The target is Cmr5, a bacterial protein associated with the type III-B CRISPR system. The site lies on its helices, in a stretch from Ser24 to Glu35 and another from Asp100 to Arg114, and mixes charged side chains with hydrophobic ones.

Target sequence: MKNIDLACAECGNKLAEIEGLEASLVNETLAVLLEQGLYSMFLFLESRGSIRKDPAKKMGQNIFSFLKDQISDIGTEDNALNSIRKNFQNDPAKLFWGKDITEKALVYARYHIRAKVKDKKNELESP

The binder is a nanobody, beginning from this sequence: DVQLQASGGGSVQAGGSLRLSCVASQNIEDFVLMGWYRQVPGSQRERVALIIDDQIYYAGSVEGRFTISRDNAKNSIYLQMNNLKPEDSAVYYCRALDLGSYWGQGTQVTVSS

Predicted structure:
């Protein structure tokens, strides 16, 4: 098992590089995670439509891939909803851990996005 | 190190109002999120209200009754709680989140029927 802080940072950076991903979608994802948990977060991401569909799908794929790397016994399911339903529902410690590291990855994503917005502002305001 | 000082709890009758305050030891614009959680004995802390950038999120059980707000100049967030119900009785904690997670000491809210 690798350094979890570095793994969260790497996941967050990958999320921030998703084309078309807006800070508001990351914020909504974090809010759903914190209120309703990991399963609801993935369901929220799968339910996005219109211009958010592709960024939300890529978010979910990256987060699920991250969870597969960090959590043993995640099963062999190819999608997050099936994996959580089958392998997490009766394991509160695994659900708590998955929620915790996903929260941290989303915080890293927000820092990367915030840094990009700040740099863009400085370019527009500088002579 | 980040310190959060929560205050404003107390006892009120059902239907009453309270206003909670949380003062941070640093510029609150630096956090990814701030918010309020609550906990009854024997349960996990539950999210009540969050501010993330300019976006505000409420638990369904408090939406329409509670209002979270922020004053960057005072490094503070607030929770205005209206139409309080006995099930709102809990210890309320403010939270700030960046790469670390920081909690205030809590303030007791007691709503009598």
């Amino acid at each position: 098992m690798k350094n979890i802080d570095l793994a969260c940072a790497e996941c967050g950076n990958k999320l921030a590089e998703i084309e078309g991903l807006e800070a508001s979608l990351v914020n909504e994802t974090l809010a759903v995670l914190l209120e309703q948990g990991l399963y609801s977060m993935f369901l929220f991401l799968e339910s996005r439509g219109s211009i958010r569909k592709d960024p939300a799908k890529k978010m979910g794929q990256n987060i699920f891939s991250f969870l597969k790397d960090q959590i043993s016994d995640i099963g062999t399911e190819d999608n997050a909803l099936n994996s959580i339903r089958k392998n997490f529902q009766n394991d509160p410690a695994k659900l708590f851990w998955g929620k915790d590291i996903t929260e941290k990855a989303l915080v890293y994503a927000r820092y990367h996005i915030r840094a990009k917005v700040k740099d863009k502002k400085n370019e527009l305001e500088s002579p | 190190d980040v310190q959060l000082q929560a205050s404003g709890g107390g006892s009120v009758q059902a239907g009453g109002s309270l206003r909670l305050s949380c003062v941070a030891s640093q510029n609150i614009e630096d956090f990814v999120l701030m918010g309020w959680y609550r906990q009854v004995p024997g349960s996990q802390r539950e999210r009540v209200a969050l501010i993330i950038d300019d976006q505000i999120y409420y638990a369904g059980s408090v939406e329409g009754r509670f209002t979270i707000s922020r004053d960057n100049a005072k490094n503070s967030i607030y929770l205005q709680m209206n139409n309080l119900k006995p099930e709102d009785s809990a210890v309320y904690y403010c939270r700030a989140l960046d790469l670390g997670s920081y909690w205030g000491q809590g303030t007791q809210v007691t709503v009598s029927s």

Residues are numbered sequentially along each chain, not by an antibody scheme. All structures and binding effects here are computed, and only experiments could confirm them. Every mutation is made in the nanobody, and each design is compared with the working design, the best one so far.

Asp53 in CDR2 hydrogen-bonds to target Asn27 and forms salt bridges with Arg110 and Arg114, while the binder's Tyr57 lies against target Glu28 and Ala31. What does Asp53→Ser/Tyr57→Asp do?

Result: The design is disfavored by the calculation, and no reliable pose emerges. It removes an acid from beside the target's arginines and puts one near its Glu28. Either could hurt, and the starting design is kept.

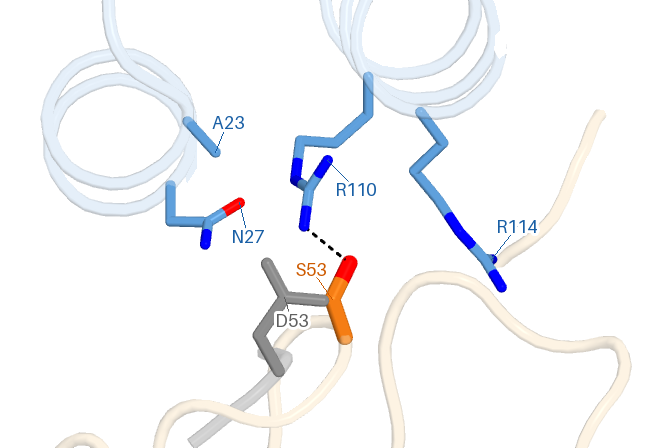
Asp53→Ser near target Asn27, Arg110 and Arg114, with the old side chain in gray, the new one in orange and target residues in blue. Throughout, dashed lines are the polar contacts of just the one model drawn; the text goes by what most predictions agree on, which may be fewer bonds.

Tyr57→Phe removes only the hydroxyl from the ring that meets target Glu28 and Ala31. How does it fare?

Result: The calculation favors it, and Phe57 enters the working design. The ring keeps the same partners, so contacts do not explain the gain. A plain hydrophobic ring may be easier to bury here.

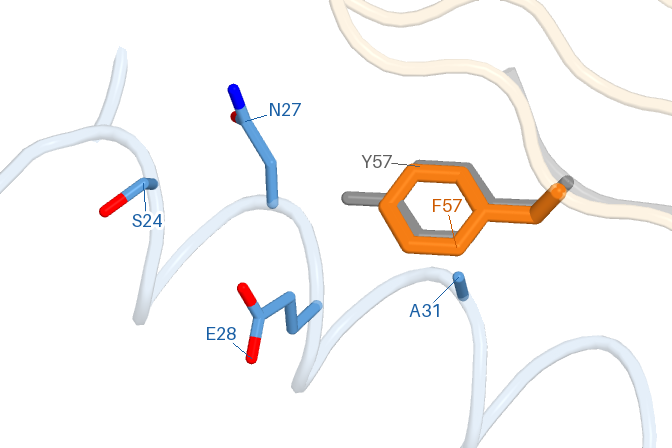
Tyr57→Phe with target Ser24, Asn27, Glu28 and Ala31.

Leu97 in CDR3 rests against target Glu103 and Val107. What follows from Leu97→Arg?

Result: This design is favored by the calculation, and Arg97 is carried forward. Arginine forms a salt bridge with Glu103 while still touching Val107, so it probably suits both the charged and the nonpolar neighbor. Elsewhere, the backbone of binder Asp30 gains a hydrogen bond to target Tyr111, and binder Leu33 loses its packing with target Leu30.

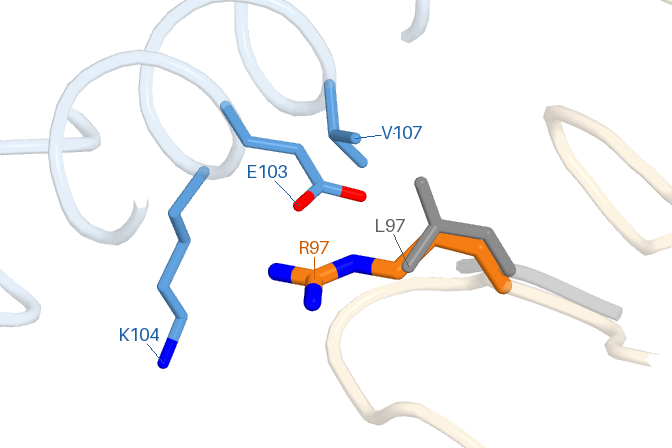
Leu97→Arg with target Glu103, Lys104 and Val107.

Asp53→Thr puts a neutral hydroxyl in place of the acid that engages target Asn27, Arg110 and Arg114. What is the effect?

Result: It is strongly disfavored by the calculation and is dropped. The binder no longer takes a dependable pose. Threonine cannot form salt bridges, and in this background the interface seems to rely on them.

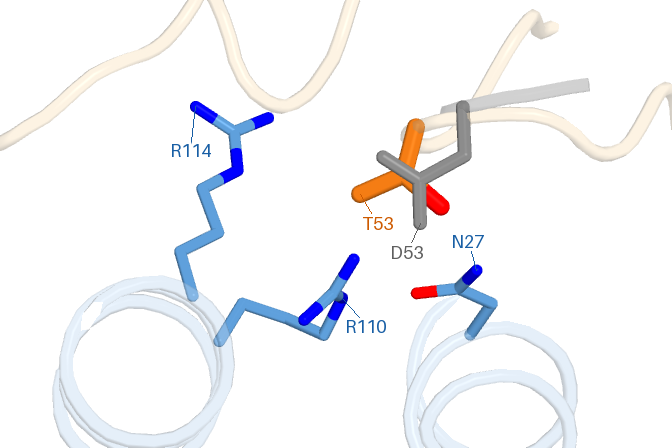
Asp53→Thr, laid onto the earlier design's pose, with target Asn27, Arg110 and Arg114.

Phe31 in CDR1 hydrogen-bonds through its backbone to target Arg114. What happens with Phe31→Leu?

Result: The calculation has no real preference, so Phe31 stays. Leucine keeps the bond, and the backbone of binder Asp30 adds one to Arg114. A main-chain contact needs no particular side chain, which may explain the tolerance.

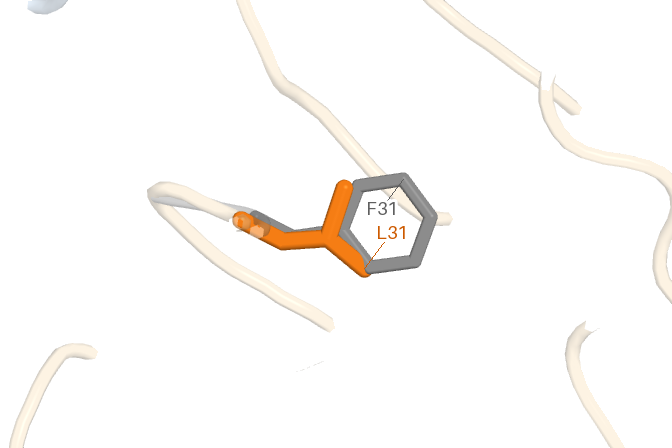
Phe31→Leu, with no target residue close enough to be drawn.

Leu33 in CDR1 only grazes target Leu34, and Asp53 binds target Asn27, Arg110 and Arg114. How does Leu33→Ile/Asp53→Thr compare?

Result: It is about level with the working design and is not adopted. Ile33 packs against target Leu30 and Leu34, and Thr53 hydrogen-bonds to target Asn27 and Arg110, though some contacts elsewhere are lost. Since Thr53 alone is strongly disfavored, isoleucine makes up the difference, probably by fitting the leucine patch better.

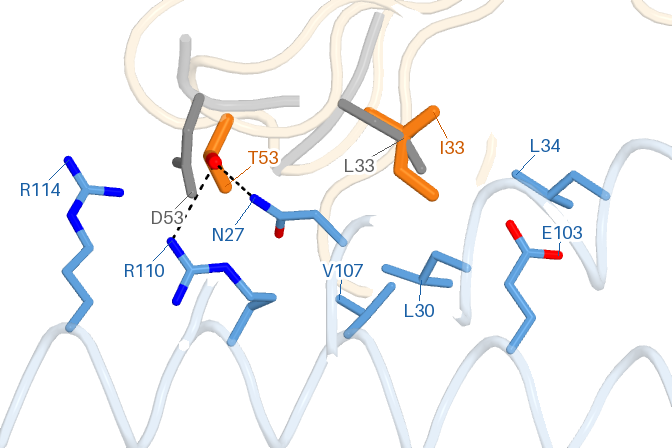
Leu33→Ile/Asp53→Thr with target residues including Asn27, Leu30, Leu34, Arg110 and Arg114.

Val32 in CDR1 sits against target Val107, Arg110 and Tyr111. What does the larger side chain of Val32→Tyr bring?

Result: The calculation strongly disfavors it, and valine remains. Tyrosine keeps those partners and reaches target Leu30, but the backbone bonds from binder Asp30 and Phe31 to target Tyr111 and Arg114 disappear. The ring probably pushes the loop away from the helix.

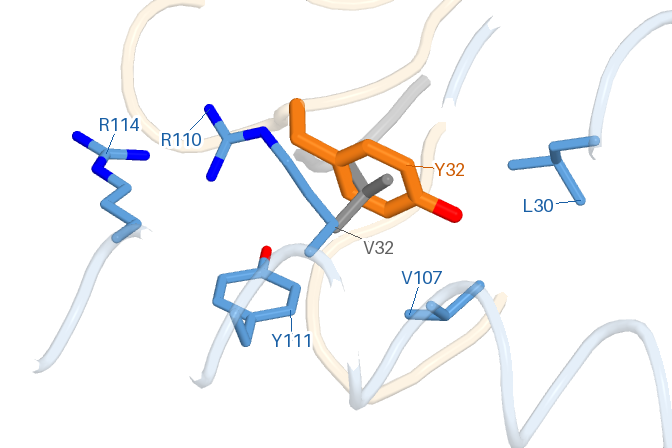
Val32→Tyr with target Leu30, Val107, Arg110, Tyr111 and Arg114.

Asp98 in CDR3 leans on target Tyr111. How does the hydrophobic replacement Asp98→Val fare?

Result: It is disfavored by the calculation and set aside. Valine only brushes target Val107 and Tyr111, and binder Asp30 loses its backbone bond to Tyr111. Aspartate may help shape the loops around that ring in a way valine cannot.

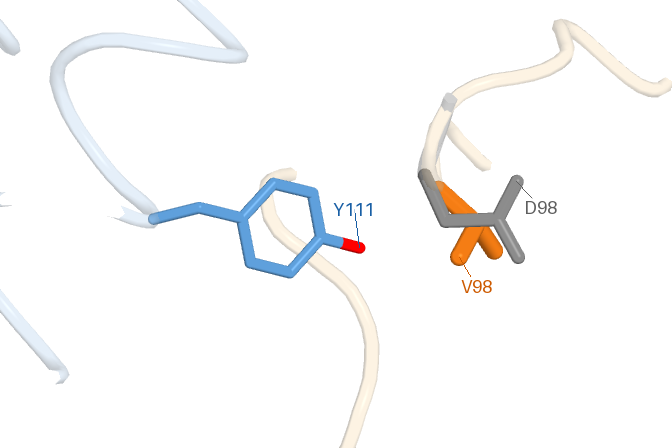
Asp98→Val with target Tyr111.

Leu50 in CDR2 contacts target Ala31 and Leu34. What comes of Leu50→Tyr?

Result: The design is strongly disfavored by the calculation, so Leu50 is retained. Tyrosine touches Leu34 but not Ala31. Some packing appears elsewhere, while binder Asp53 loses its hydrogen bond to target Asn27. The bulky ring likely shifts how CDR2 sits on the helix.

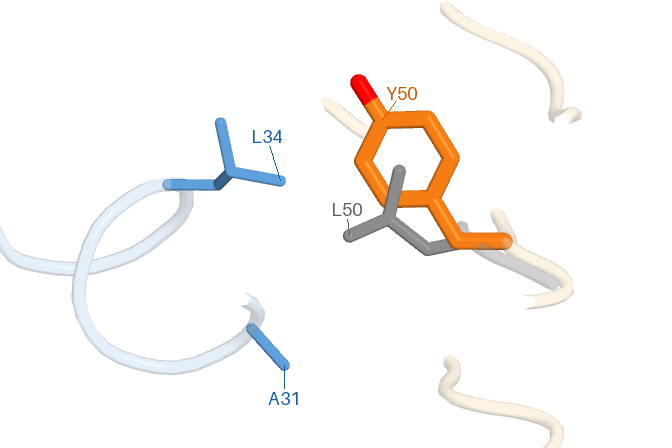
Leu50→Tyr with target Ala31 and Leu34.

The backbone of Asp30 in CDR1 bonds to target Tyr111, and Asp53 engages target Asn27, Arg110 and Arg114. What does Asp30→His/Asp53→Thr do?

Result: The calculation strongly disfavors the pair and cannot place the binder reliably, so the working design stands. Thr53 alone behaves the same way. Evidently His30 does not compensate as Ile33 does, and its own effect remains unclear.

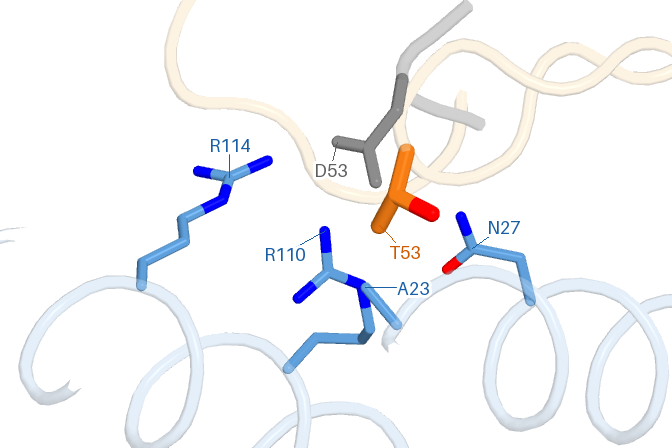
Asp53→Thr, laid onto the earlier design's pose, with target Ala23, Asn27, Arg110 and Arg114.

Glu29 in CDR1 makes only glancing contact with target Arg114. What is the effect of Glu29→Ile?

Result: The calculation rates the two about equally, and Glu29 stays. Isoleucine is just as loosely associated with Arg114. The position seems too peripheral for its charge to matter much.

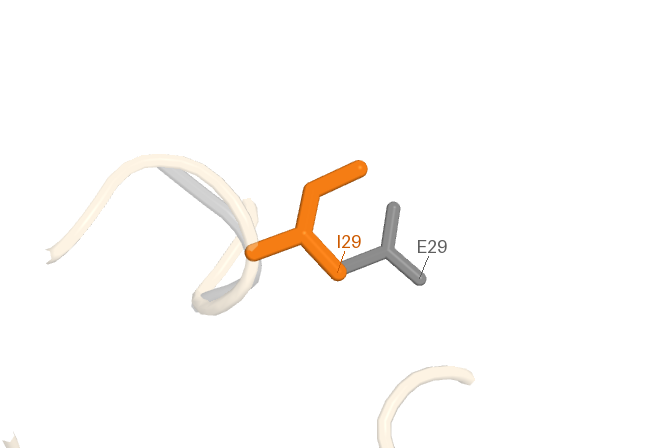
Glu29→Ile, with no target residue near enough to be shown.

Val32 meets target Val107, Arg110 and Tyr111, while Ile52 in CDR2 meets target Asn27 and Leu30. How does Val32→Gly/Ile52→Leu turn out?

Result: It is strongly disfavored by the calculation and is discarded. Leu52 keeps the same partners, but Gly32 offers only a backbone bond to Arg110, and binder Asp30 and Phe31 lose their backbone bonds to the target. The missing valine is the likelier cause, though neither mutation is tested alone.

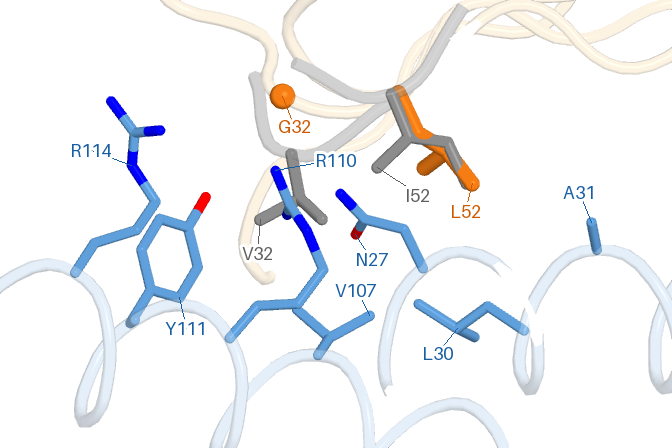
Val32→Gly/Ile52→Leu with target residues including Asn27, Leu30, Val107, Arg110 and Tyr111.

Arg95 in CDR3 forms a salt bridge with target Glu103, as does binder Arg97. What happens with Arg95→Ala?

Result: The calculation strongly disfavors it, and Arg95 is kept. Alanine makes no lasting contact with the target, and Arg97 slips off target Val107. The two arginines appear not to be redundant, and Arg95 may also help position its neighbor.

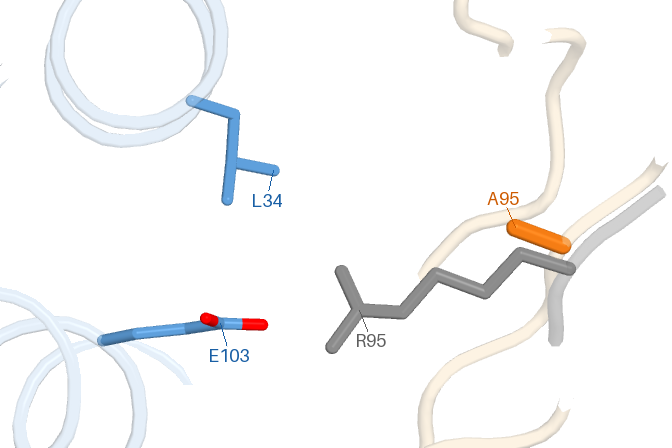
Arg95→Ala with target Leu34 and Glu103.

Asp53 pairs with target Arg110 and Arg114 and bonds to Asn27, while Ala59 in CDR2 hardly reaches target Glu35. What does Asp53→Glu/Ala59→Phe change?

Result: The design is neither favored nor disfavored by the calculation and is not taken up. Glu53 preserves the salt bridges and packs against Asn27, and Phe59 lies against Glu35. Binder Leu50, however, loses target Ala31 and Leu34. The longer acid seems workable, although opposing effects could be cancelling.

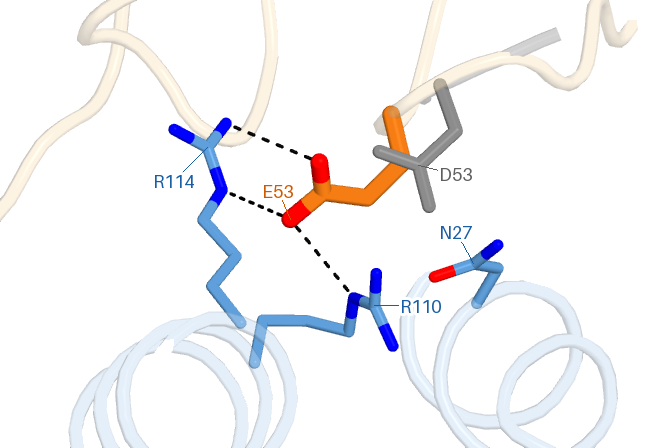
Asp53→Glu with target Asn27, Arg110 and Arg114.

Leu33 lightly touches target Leu34, and Ile52 rests on target Asn27 and Leu30. What follows from Leu33→Gly/Ile52→Asn?

Result: This pair is strongly disfavored by the calculation, yields no trustworthy pose and is dropped. One hydrophobic side chain vanishes and the other turns polar, which probably leaves the target's leucines poorly covered. The two effects cannot be separated.

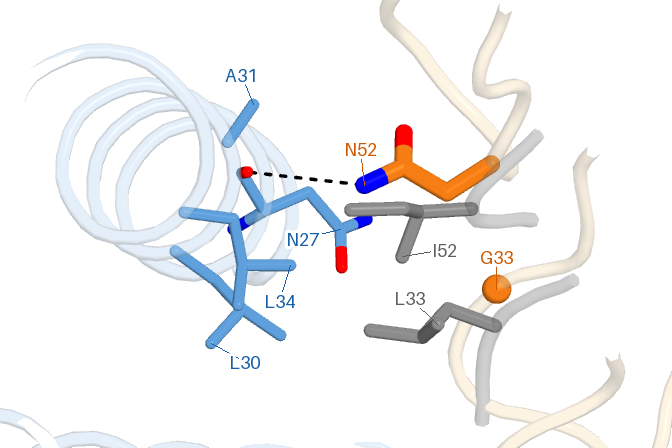
Leu33→Gly/Ile52→Asn with target Asn27, Leu30, Ala31 and Leu34.

In the working design, Phe57 lies across target Asn27, Glu28 and Ala31. How does Phe57→Trp compare?

Result: The calculation finds little difference, so Phe57 remains. Tryptophan covers the same residues. There seems to be room for a larger ring, but nothing more for it to gain.

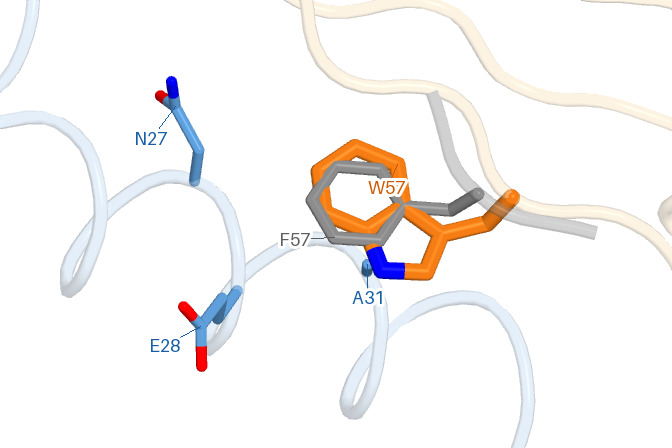
Phe57→Trp with target Asn27, Glu28 and Ala31.

Asp30 bonds through its backbone to target Tyr111, and Leu33 skims target Leu34. What does Asp30→His/Leu33→Ile do?

Result: It is favored by the calculation and becomes the working design. The His30 backbone bonds to target Tyr111 and Arg114, and Ile33 packs against target Leu30 and Leu34. Binder Ile52 takes over target Ala31 from Leu50, while binder Asp53 trades its bond to target Asn27 for packing on Arg110. The earlier compensation for Thr53 suggests that Ile33 contributes, but neither mutation is isolated here.

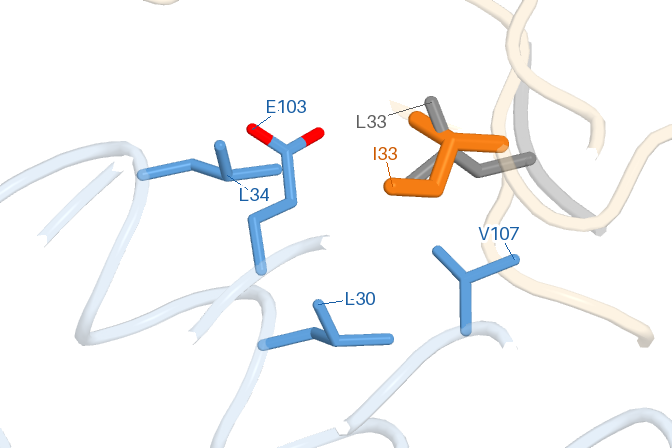
Leu33→Ile with target Leu30, Leu34, Glu103 and Val107.

Phe57 covers target Asn27, Glu28 and Ala31, and Arg97 pairs with target Glu103. What happens when Phe57→Tyr/Arg97→Leu restores the starting residues?

Result: The calculation strongly disfavors the reversal, and it is not kept. Tyr57 touches Glu28 and Ala31, while Leu97 touches target Val107 and has no salt bridge. Binder Asp53 regains its bond to target Asn27, apparently too little to compensate. This agrees with the separate gains from Phe57 and Arg97.

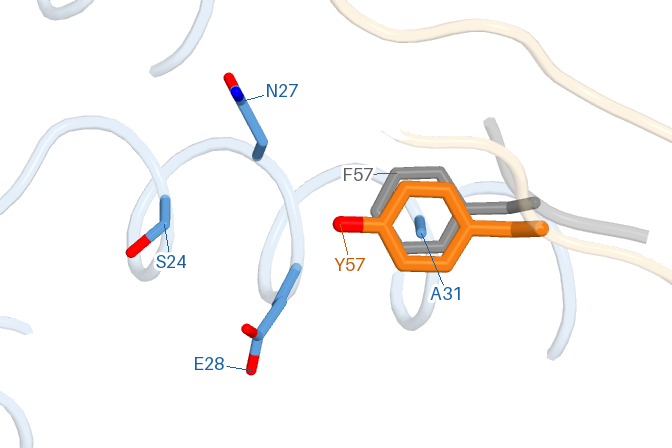
Phe57→Tyr with target Ser24, Asn27, Glu28 and Ala31.

Val32 contacts target Val107, Arg110 and Tyr111, and Ile33 contacts target Leu30 and Leu34. What is the effect of shrinking both with Val32→Gly/Ile33→Val?

Result: The design is strongly disfavored by the calculation, and the working design holds. Both new residues make only faint contact, and binder His30 and Phe31 lose their backbone bonds to target Arg114. A new salt bridge from binder Arg97 to target Asp100 does not offset this. Together, the smaller residues probably leave CDR1 loosely seated.

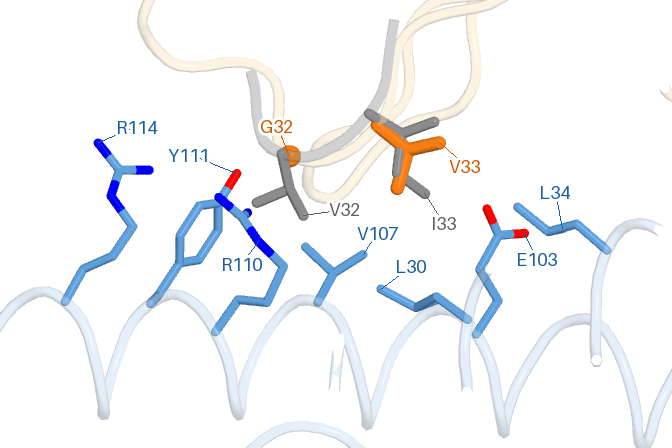
Val32→Gly/Ile33→Val with target residues including Leu30, Leu34, Val107, Arg110 and Tyr111.

The best design overall carries Asp30→His/Leu33→Ile/Tyr57→Phe/Leu97→Arg. The calculation strongly favors it over the starting nanobody and predicts its interface with confidence.

Final sequence: DVQLQASGGGSVQAGGSLRLSCVASQNIEHFVIMGWYRQVPGSQRERVALIIDDQIFYAGSVEGRFTISRDNAKNSIYLQMNNLKPEDSAVYYCRARDLGSYWGQGTQVTVSS

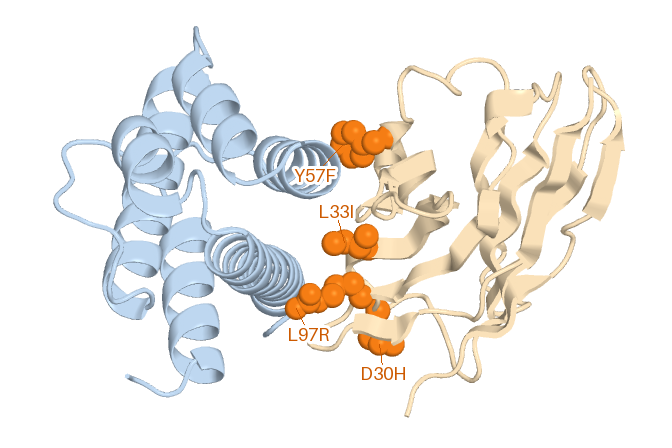
The whole final complex, with the target in pale blue, the binder in pale orange and the side chains that differ from the start as orange spheres.

For this target, the predictions favor a closely fitted hydrophobic center flanked by complementary charges. In the center, they favor valine at binder position 32 against target Val107, Arg110 and Tyr111, and isoleucine at 33 against target Leu30 and Leu34. Binder Leu50 and Ile52 extend the aliphatic surface, and position 57 does best with phenylalanine or tryptophan over target Glu28 and Ala31.

On the flanks, they favor arginine at both binder positions 95 and 97, facing target Glu103, and an acid at 53, facing target Arg110 and Arg114. Binder residues 30 and 31 contribute backbone hydrogen bonds, and the side chains at 29 and 31 tolerate the replacements tried. Binder Arg47, Gln55 and Leu99 also meet the target, but their preferences are untested.

The predictions argue against tyrosine at binder position 32 or 50, valine at 98, removal of Arg95, and combinations that strip side chains from 32 or 33. They also disfavor losing the acid at 53 unless something compensates, as Ile33 does. Added bulk is unlikely to help if it disturbs the hydrogen bonds around it.